Antibody contacts on a bacterial methyltransferase-domain protein

The most distinctive residue of this site is a glutamate. It sits in an exposed loop beside a tryptophan and a tyrosine, and offers a negative charge among aromatic neighbors. The target is a methyltransferase type 11 domain-containing protein from bacteria, and the binder is an antibody Fv made of VH and VL. Structures and outcomes alike are computed: a model predicts each interface and scores it, and nothing here is measured.

Target: MHIKVGGYFLFNIEHPTFTAGVNEDWIYDENGKPKYWPIDNYYYTGERETNFLGQRVIKQHHTLTQILNPLIKCGFQIEAIEEAMPSADMMGMPGMCHEMRRPMMLLVKVKKV

Starting design, VH and VL: VH: QVQLVQSGAEVRKPGASVKVSCKASGDIFFYYMRSWVRQAPGQGLEWMGSISHFYGILAYAQKFQGRVTITADESTSTAYMELSSLRSEDTAIYYCARGGRGGIFSLSWGKGTLVTVSS VL: DIQMTQSPSTLSASIGDRVTITCRASEGISSYLAWYQQKPGKAPKLLIYKASTLISGAPSRFSGSGSGTDFTLTISSLQPDDFATYYCQQTYSPTGTFGGGTKLEIK

The two are predicted to dock like this:
Amino acid sequence: MHIKVGGYFLFNIEHPTFTAGVNEDWIYDENGKPKYWPIDNYYYTGERETNFLGQRVIKQHHTLTQILNPLIKCGFQIEAIEEAMPSADMMGMPGMCHEMRRPMMLLVKVKKV
Amino acid sequence: QVQLVQSGAEVRKPGASVKVSCKASGDIFFYYMRSWVRQAPGQGLEWMGSISHFYGILAYAQKFQGRVTITADESTSTAYMELSSLRSEDTAIYYCARGGRGGIFSLSWGKGTLVTVSS
Amino acid sequence: DIQMTQSPSTLSASIGDRVTITCRASEGISSYLAWYQQKPGKAPKLLIYKASTLISGAPSRFSGSGSGTDFTLTISSLQPDDFATYYCQQTYSPTGTFGGGTKLEIK
Repeated sequence: MHIKVGGYFLFNIEHPTFTAGVNEDWIYDENGKPKYWPIDNYYYTGERETNFLGQRVIKQHHTLTQILNPLIKCGFQIEAIEEAMPSADMMGMPGMCHEMRRPMMLLVKVKKV
Repeated sequence: QVQLVQSGAEVRKPGASVKVSCKASGDIFFYYMRSWVRQAPGQGLEWMGSISHFYGILAYAQKFQGRVTITADESTSTAYMELSSLRSEDTAIYYCARGGRGGIFSLSWGKGTLVTVSS
Repeated sequence: DIQMTQSPSTLSASIGDRVTITCRASEGISSYLAWYQQKPGKAPKLLIYKASTLISGAPSRFSGSGSGTDFTLTISSLQPDDFATYYCQQTYSPTGTFGGGTKLEIK
């Protein structure tokens, strides 16, 4: 795949703080409320096994450095980064306030220079 | 604080159906699983089924397939479990429970609904 | 369905004892195992999920260990509040099977 000089590439990926989440889950209190999103072993990258609603999922954990620096080395300029959060419309949904406590997705826009 | 409020005790005759409700209140993750677990007198816990309406997930224990129907109404944050063709061995406390993000473990439990099946 | 075999079915112990309860799965379930405590007339309460993660606010004397097929719940120094029935649950597959339970009684 080749992106011409001046071309843009936009991609999204799960945020490193999300993928570094222990079990990809919250720590819960005795009433079942999410207490903390624990992050551990951030620099130990590679495969992580998670379970999402009873489905086993193998995901990759990469650091911000591993995501971004190769783009720079390959001749891309980082134009924008967005640590996505729920839209204002979504904030009225039950439990969505907890999505403001850590980013789930990272969006990156780059330009070939 | 998250609370699960279940409908009141029911008495039914064999062959009838029963529908139990479970309303969630407070700061709830509505896109997580709601599960139904029953416990017959003096017996252990038995998983019946689970629903996540937001994610389109519905699972039933094979033992209850064909007799149980689990539904949800997101506008009222209420899940329902209906068990048909009742038998005396269906006499039990029926619990509603709410799961977390990472699996189907049950973080919060309702107080249970006693269903008695007798002639 | 994954079968969960819990032992012992009944355990008598004294206050201060170290207590262990075991749970065995019929096939590998990685670390996807939960432990619940239930007192008479009450709904179960989650103690441990993902084999070893203690729910926040639960007493630190409770711990869980194991992976694969063999799992253990340990109470390091038994207290009066700990006399209850304990259940394991595999949370590996969508059909969340429970163990038969362990009733922990005063000796």

Residues are numbered sequentially along each chain. The glutamate is Glu24 of the target, and its loop runs on through Asp25, Trp26 and Tyr28 to Lys33 and Lys35. Beside it lie a strand with Glu49, Asn51, Phe52 and Arg56, the neighboring Leu53, and a more distant patch around Met93, Gly95 and His98. In the starting model, VH Arg101, in CDR-H3, forms a salt bridge with Glu24, while CDR-H1 covers the distant patch and VL lies over Asn23, Tyr28 and Arg56. Each mutant below is compared with the working design, the best one so far.

1. The first mutant carries F29S in CDR-H1 and S52T in CDR-H2, both in VH. Its computed binding goes up, and it becomes the working design. Phe29 packs on target Pro34, Gly95 and His98; Ser29 stays near them but makes only loose contact. Thr52 now packs on Leu53, which Ser52 hardly reaches. Nearby, VH Asp27 gains a salt bridge with Lys33, though VH Tyr31 loses its hydrogen bond to Glu99. A likely contribution is the extra methyl group of threonine, which suits the hydrophobic Leu53, but the two mutations are not separated.

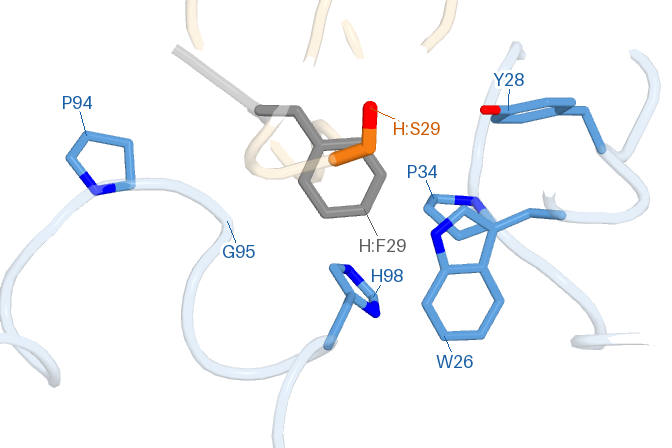
F29S in VH, with the old side chain in gray, the new one in orange, and target residues including Pro34, Gly95 and His98 in blue. In every panel, a dashed line is a polar contact in that particular model; the text follows the consensus of the predictions, so the two can differ.

2. The next mutant combines G99S and G102S in VH CDR-H3 with S56I in VL CDR-L2. The change is computed to be favorable, and all three mutations are carried forward. Residue 99 touches nothing on the target before or after. Ser102 keeps the backbone hydrogen bond of Gly102 to Asp25, and its side chain adds packing and a hydrogen bond to the same residue. In VL, Ser56 packs on Asp29 and hydrogen-bonds to Lys35; Ile56 gives up that hydrogen bond but packs on Ile27, Asp29, Lys35 and Tyr36. The gain plausibly reflects a polar group facing Asp25 and a hydrophobic one beside Ile27, in unknown proportion.

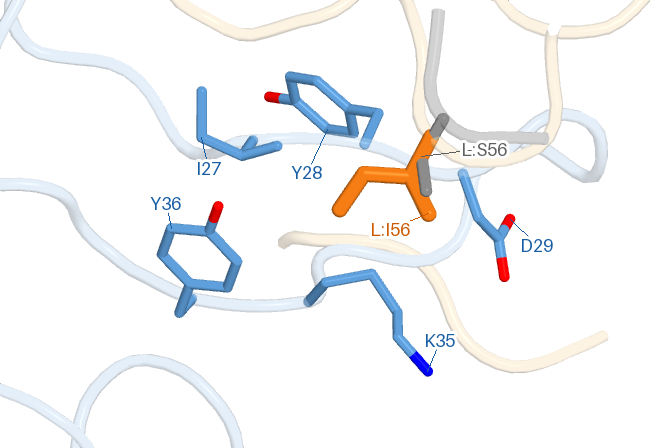
S56I in VL, shown with target Ile27, Tyr28, Asp29, Lys35 and Tyr36.

3. This mutant has R101I in VH CDR-H3 and S30H in VL CDR-L1. Computed binding goes down, so the working design stands. Arg101 packs on Phe18 and Phe52, hydrogen-bonds to the backbone of Glu24 and forms a salt bridge with its side chain. Ile101 packs on Asp25, Trp26, Trp37 and Phe52 and keeps the backbone pairing with Leu53, but both side-chain bonds to Glu24 are gone. VL His30 gains packing on Glu49. The likeliest cost is the lost positive charge next to Glu24, which hydrophobic packing does not replace.

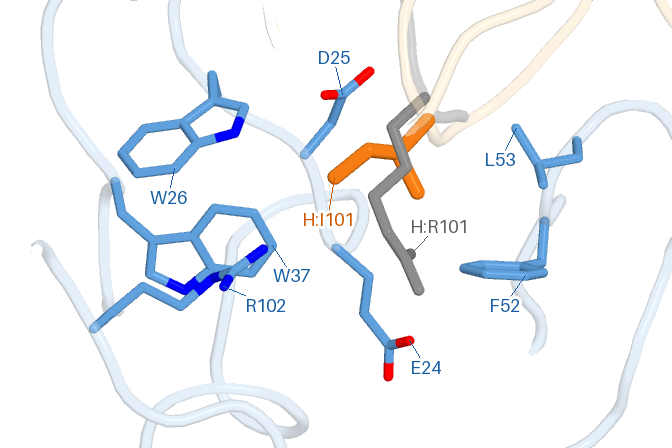
R101I in VH, shown with target residues including Glu24, Trp26, Trp37 and Phe52.

4. Here R101Q and G103N are made together in VH CDR-H3. The pair is computed to be unfavorable, and neither mutation is kept. Gln101 still hydrogen-bonds to the backbone of Glu24 and packs on Phe52, and it adds a hydrogen bond to Arg102. It loses the salt bridge with Glu24 and the packing on Phe18. At position 103, a backbone hydrogen bond to Asn51 gives way to one from the asparagine side chain. Glutamine is polar but uncharged, so the result is consistent with charge mattering at position 101, although G103N may share the blame.

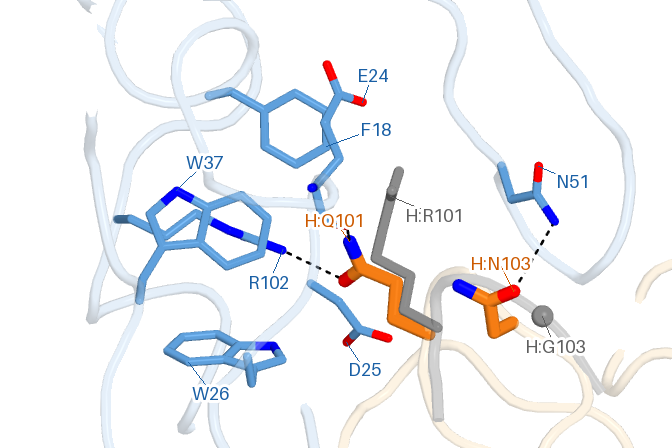
R101Q and G103N in VH, shown with target residues including Glu24, Asn51 and Arg102.

5. The mutations M33P, in CDR-H1, and I104Y, in CDR-H3, both fall in VH. Computed binding drops sharply, and the working design is unchanged. Pro33 still packs on Leu53, as Met33 does, and Tyr104 gains packing on Gly54. The visible losses lie elsewhere: VH Phe30 no longer packs on Met93, Gly95 or Met96. The contacts at the mutated positions therefore do not explain so large a fall, and neither mutation can be singled out.

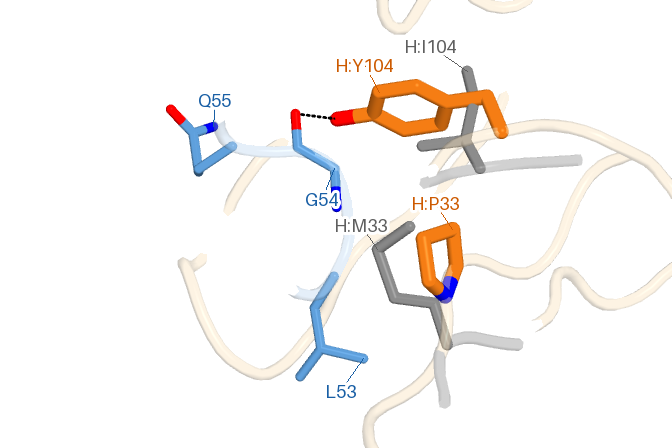
M33P and I104Y in VH, shown with target Leu53, Gly54 and Gln55.

6. The mutant pairs Y32L in VH CDR-H1 with S30R in VL CDR-L1. It scores below the working design in computed binding and is set aside. VH Tyr32 sits only at the margin of Leu53, and Leu32 has no steady contact at all. VL Ser30 merely grazes Glu49, whereas Arg30 packs on it and forms a salt bridge. The same arginine also comes close to target Arg56, and this repulsion between like charges may offset some of the new attraction. The separate effect of Y32L is unknown.

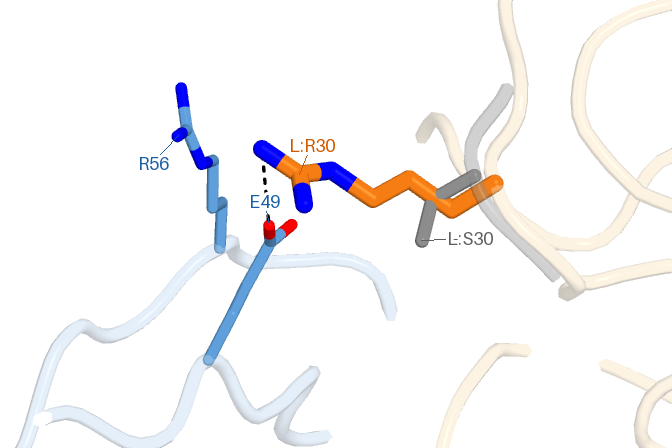
S30R in VL, shown with target Glu49 and Arg56.

7. R101Y and F105H, both in VH CDR-H3, make up this mutant. The combination is computed to be strongly unfavorable, so the working design remains in place. Tyr101 packs on Phe18, Phe52 and Met104 and keeps backbone hydrogen bonds to Asp25 and Leu53, but it makes neither of the arginine's side-chain bonds to Glu24. Phe105 packs on Tyr28, while His105 has no steady target contact. Aromatic packing at 101 apparently does not make up for the missing charge; the lost contact at 105 may add to the fall.

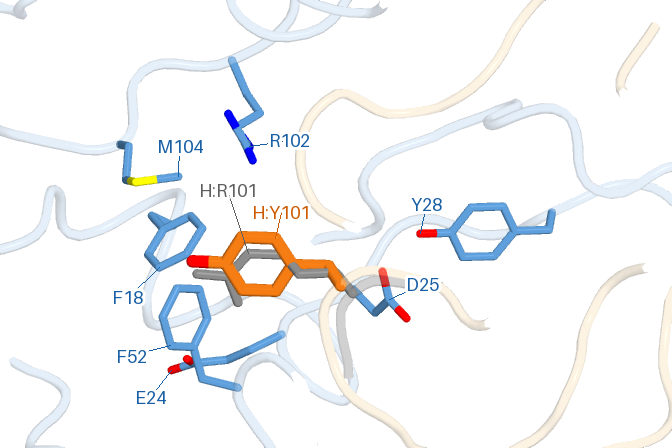
R101Y in VH, shown with target residues including Phe18, Glu24, Phe52 and Met104.

8. Three mutations come together: R34I in VH CDR-H1, F54Y in VH CDR-H2 and G96A in VL CDR-L3. Computed binding goes up, and the triple mutant becomes the working design. Positions 34 and 96 have no steady target contact before or after. Phe54 packs on Met93, and Tyr54 loses that packing in this model. Elsewhere, VH Tyr31 gains packing on Leu53, Tyr55 on Phe52, and Ser102 on Asn51. The direct contacts do not explain the gain, and credit cannot be divided among the three.

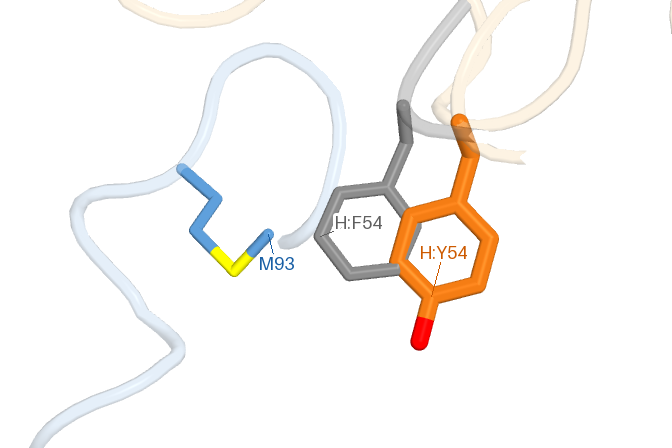
F54Y in VH, shown with target Met93.

9. The mutations are R101W in VH CDR-H3, Y32T in VL CDR-L1 and I56T in VL CDR-L2. Computed binding falls by a large margin, and none is carried forward. In the working design, VL Tyr32 hydrogen-bonds to Glu49 and Asn51 and packs on Asn51 and Arg56, while VL Ile56 packs on Ile27 and Asp29. For the mutant, the model settles on no trustworthy arrangement, so its new contacts cannot be described. Tryptophan brings bulk without the positive charge of Arg101, a plausible part of the loss, but the VL changes are not separated from it.

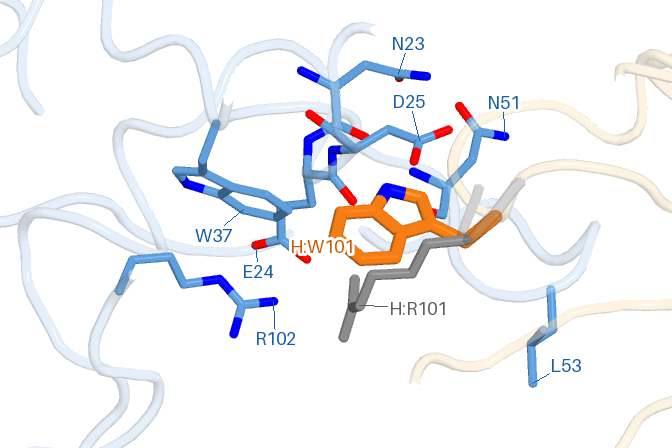
R101W in VH, with the mutant laid onto the earlier design's pose near target residues including Glu24, Trp37 and Arg102.

10. This mutant carries S99A and R101L in VH CDR-H3. It is computed to be unfavorable, and the working design stays. Residue 99 touches no target residue in either form. Leu101 still packs on Phe18 and Phe52 and keeps backbone hydrogen bonds to Tyr28 and Leu53, yet it loses the side-chain bonds to Glu24 and the packing on Trp37. VL Tyr32 also loses its hydrogen bond to Glu49. With much of the hydrophobic contact preserved, the missing charge is again the simplest inference.

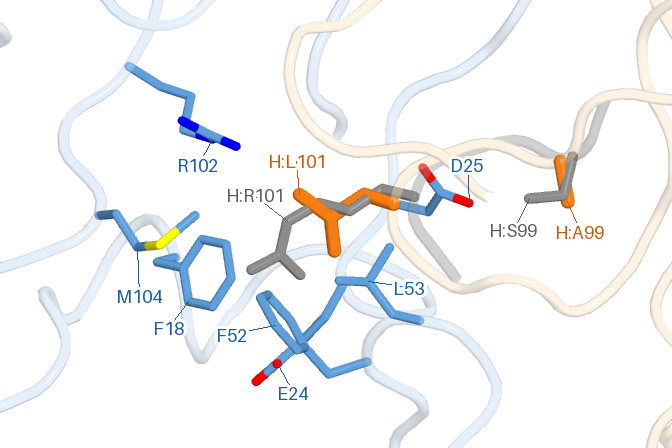
S99A and R101L in VH, shown with target residues including Phe18, Glu24 and Phe52.

11. G100S, R101M and G103S all change VH CDR-H3. The effect on computed binding is a large drop, and the working design is kept. Ser100 gains hydrogen bonds to Asp25 and Tyr28, and Ser103 gains one to Asp25. Met101 packs only on Leu53, losing Phe18, Trp37, Phe52 and the bonds to Glu24. VH Tyr31 and Met33 also lose their packing on Leu53. The added polar contacts evidently do not compensate in the model, perhaps because an uncharged side chain again faces Glu24.

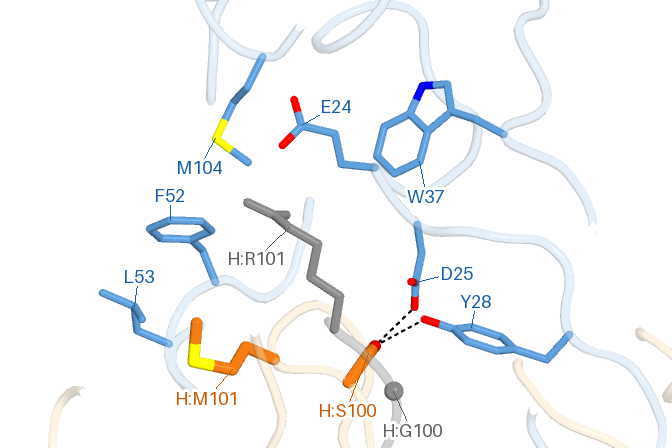
G100S and R101M in VH, shown with target residues including Glu24, Asp25, Tyr28 and Leu53.

12. I28L in VH CDR-H1, G100A in VH CDR-H3 and Y92F in VL CDR-L3 are tested together. Computed binding goes down, and all three are left out. Leu28, like Ile28, has only loose contact near Gly95 and His98. Phe92 keeps both the packing on Arg56 and the backbone hydrogen bond to it. Ala100 gains packing on Tyr28, but neighboring Arg101 loses Trp37, and Ser102 loses Asn51 and its backbone pairing with Leu53. The added bulk at position 100 may disturb its neighbors, though the combination cannot prove it.

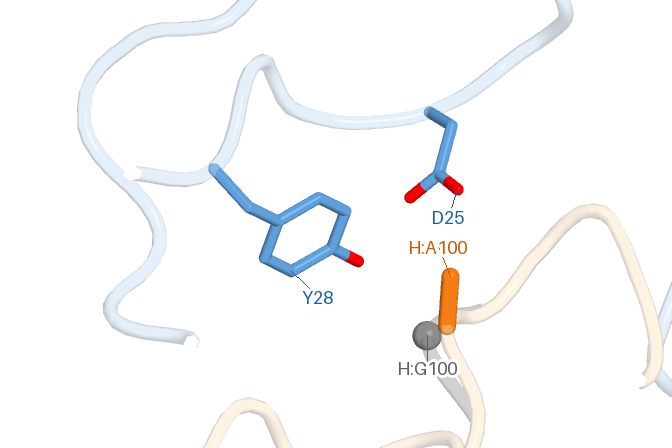
G100A in VH, shown with target Asp25 and Tyr28.

13. The mutant has S106I in VH CDR-H3 and T91S in VL CDR-L3. The pair is computed to be favorable and defines a new working design. Neither position has a steady target contact before or after the change. The listed differences are small losses: VH Leu107 no longer packs on Gly32, and VL Ile56 no longer packs on Asp29. The contacts therefore offer no explanation for the gain.

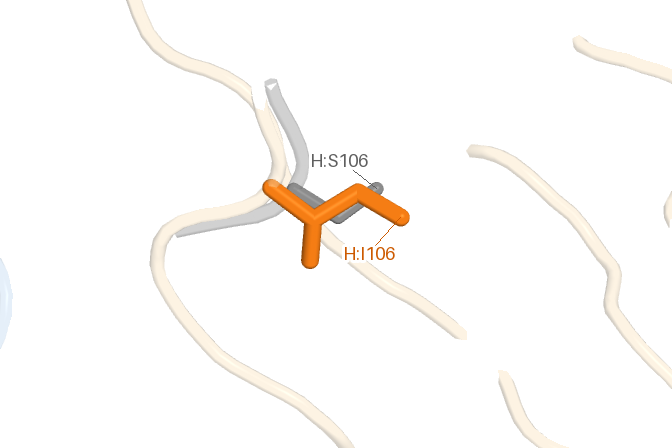
S106I in VH, with no target residue close enough to be drawn.

14. R98Y and G103Q are both in VH CDR-H3. Computed binding falls steeply, and the working design is retained. The side chain of Arg98 hydrogen-bonds to the backbone of Gly32; Tyr98 only brushes that glycine. Gln103 gains packing and a backbone hydrogen bond to Asp25, plus a side-chain hydrogen bond to the backbone of Trp26. Meanwhile Arg101 loses its backbone hydrogen bonds to Asp25 and Tyr28, and Asp27 loses its bond to His98. Losing the polar anchor at Gly32 probably contributes, but the larger side chain at 103 is a second candidate.

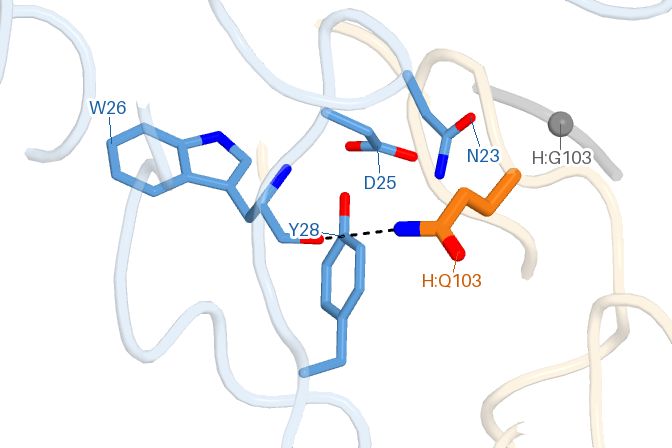
G103Q in VH, with the old binder laid onto the new pose near target Asn23, Asp25, Trp26 and Tyr28.

15. D27L and I28L in VH CDR-H1 join Y92D in VL CDR-L3. The mutant is computed to be strongly unfavorable, and the working design does not change. Asp27 forms a salt bridge with Lys33 and a hydrogen bond to His98; Leu27 packs on Gly95 instead. Leu28 remains a loose neighbor of Pro94. VL Asp92 gains a salt bridge with Arg56 and a hydrogen bond to Asn51, but loses the tyrosine's packing. Removing the negative charge opposite Lys33 is a reasonable suspect, with the other two changes unresolved.

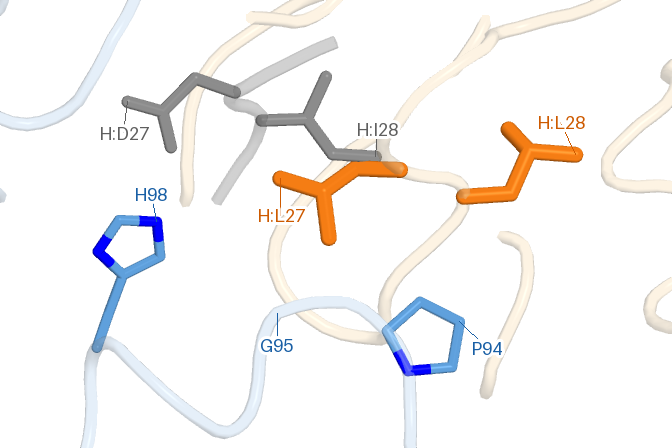
D27L and I28L in VH, with the old binder laid onto the new pose near target Pro94, Gly95 and His98.

16. Y55D in CDR-H2 and F105Y in CDR-H3 are both VH mutations. Computed binding is essentially level, so the working design is left as it is. Tyr55 packs on Phe52 and Leu53, whereas Asp55 has only slight contact with Leu53. Phe105 packs on Tyr28; Tyr105 stays near Asp25, Trp26 and Tyr28 without firm packing. The contacts suggest a loss that the outcome does not show, and opposing effects from the two mutations could be hidden.

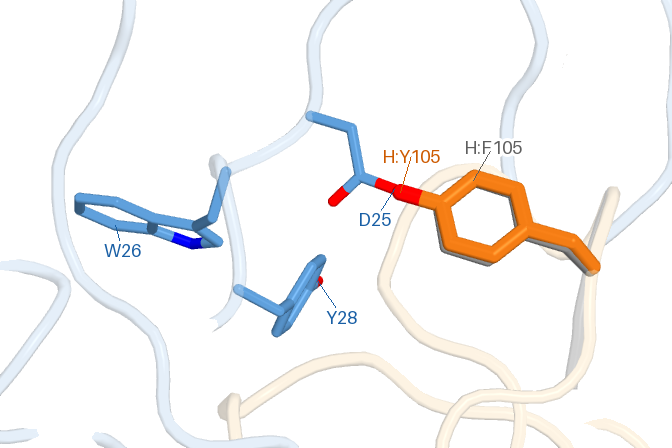
F105Y in VH, shown with target Asp25, Trp26 and Tyr28.

17. This mutant combines R101P and I104V in VH CDR-H3 with Y32I in VL CDR-L1. Its computed binding goes down by a wide margin, and it is not adopted. Pro101 packs on Asp25 and Trp26 and keeps the backbone pairing with Leu53, but loses the arginine's hydrogen bond to the backbone of Glu24 and its packing on Phe18, Trp37 and Phe52. Val104 still packs on Asn51, as Ile104 does. VL Ile32 loses the tyrosine's hydrogen bonds to Glu49 and Asn51. Loss of charge at 101 and of polar contact at VL 32 both fit the result.

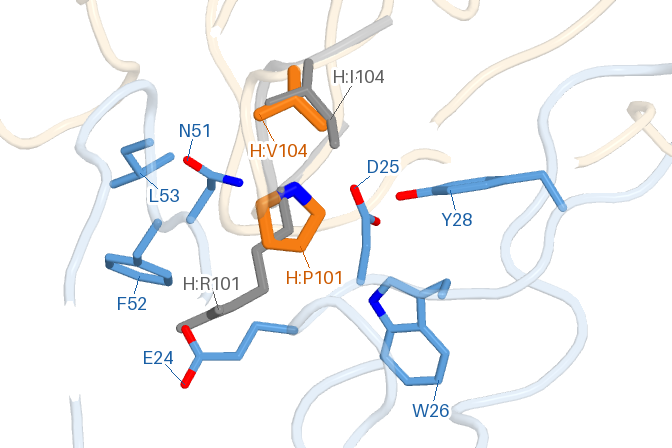
R101P and I104V in VH, shown with target residues including Glu24, Trp26, Asn51 and Phe52.

The best design overall is the working design set by the mutant with S106I and T91S, which also carries every mutation adopted before it. Its computed binding is far better than that of the starting design.

Final design, VH and VL: VH: QVQLVQSGAEVRKPGASVKVSCKASGDISFYYMISWVRQAPGQGLEWMGSITHYYGILAYAQKFQGRVTITADESTSTAYMELSSLRSEDTAIYYCARSGRSGIFILSWGKGTLVTVSS VL: DIQMTQSPSTLSASIGDRVTITCRASEGISSYLAWYQQKPGKAPKLLIYKASTLIIGAPSRFSGSGSGTDFTLTISSLQPDDFATYYCQQSYSPTATFGGGTKLEIK

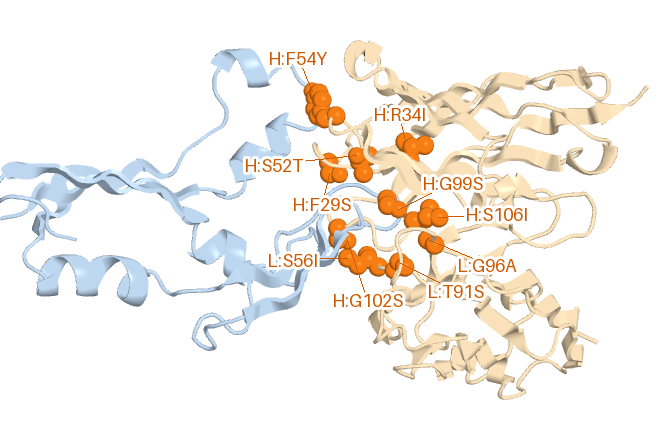
The whole final complex, with the target in pale blue, the binder in pale orange, and the side chains that differ from the start as orange spheres.

What this target wants from a binder, as far as the predictions show, is first a positively charged, long side chain at VH 101. Arginine there reaches the backbone of Glu24 while packing on Phe18, Trp37 and Phe52. Isoleucine, glutamine, tyrosine, tryptophan, leucine, methionine and proline all accompany lower computed binding. Each came with another mutation, so the size of the effect at 101 alone stays uncertain, but the direction never varies.

The predictions also favor an acid at VH 27, facing Lys33 and His98, and arginine at VH 98, bonded to the backbone of Gly32. Both rest on single combined mutants. At VH 102, serine fits well beside Asp25, and at VH 52 threonine suits Leu53, though each arrived with other changes. An aromatic residue at VH 105 looks sound: tyrosine is tolerated alongside Y55D, while histidine appears only in a much weaker double mutant. In VL, tyrosine at 32 bonds to Glu49 and Asn51, and tyrosine at 92 packs on Arg56; their replacements always came in losing combinations.

The things to avoid are an uncharged side chain opposite Glu24, a hydrophobic one opposite Lys33, and the assumption that more contacts mean tighter predicted binding. Added hydrogen bonds around Asp25 accompany both a gain and steep losses, and several favorable mutations touch no target residue at all. Substitutions at VH 100 and 103 are best treated with caution, since every combination containing one is computed to be worse.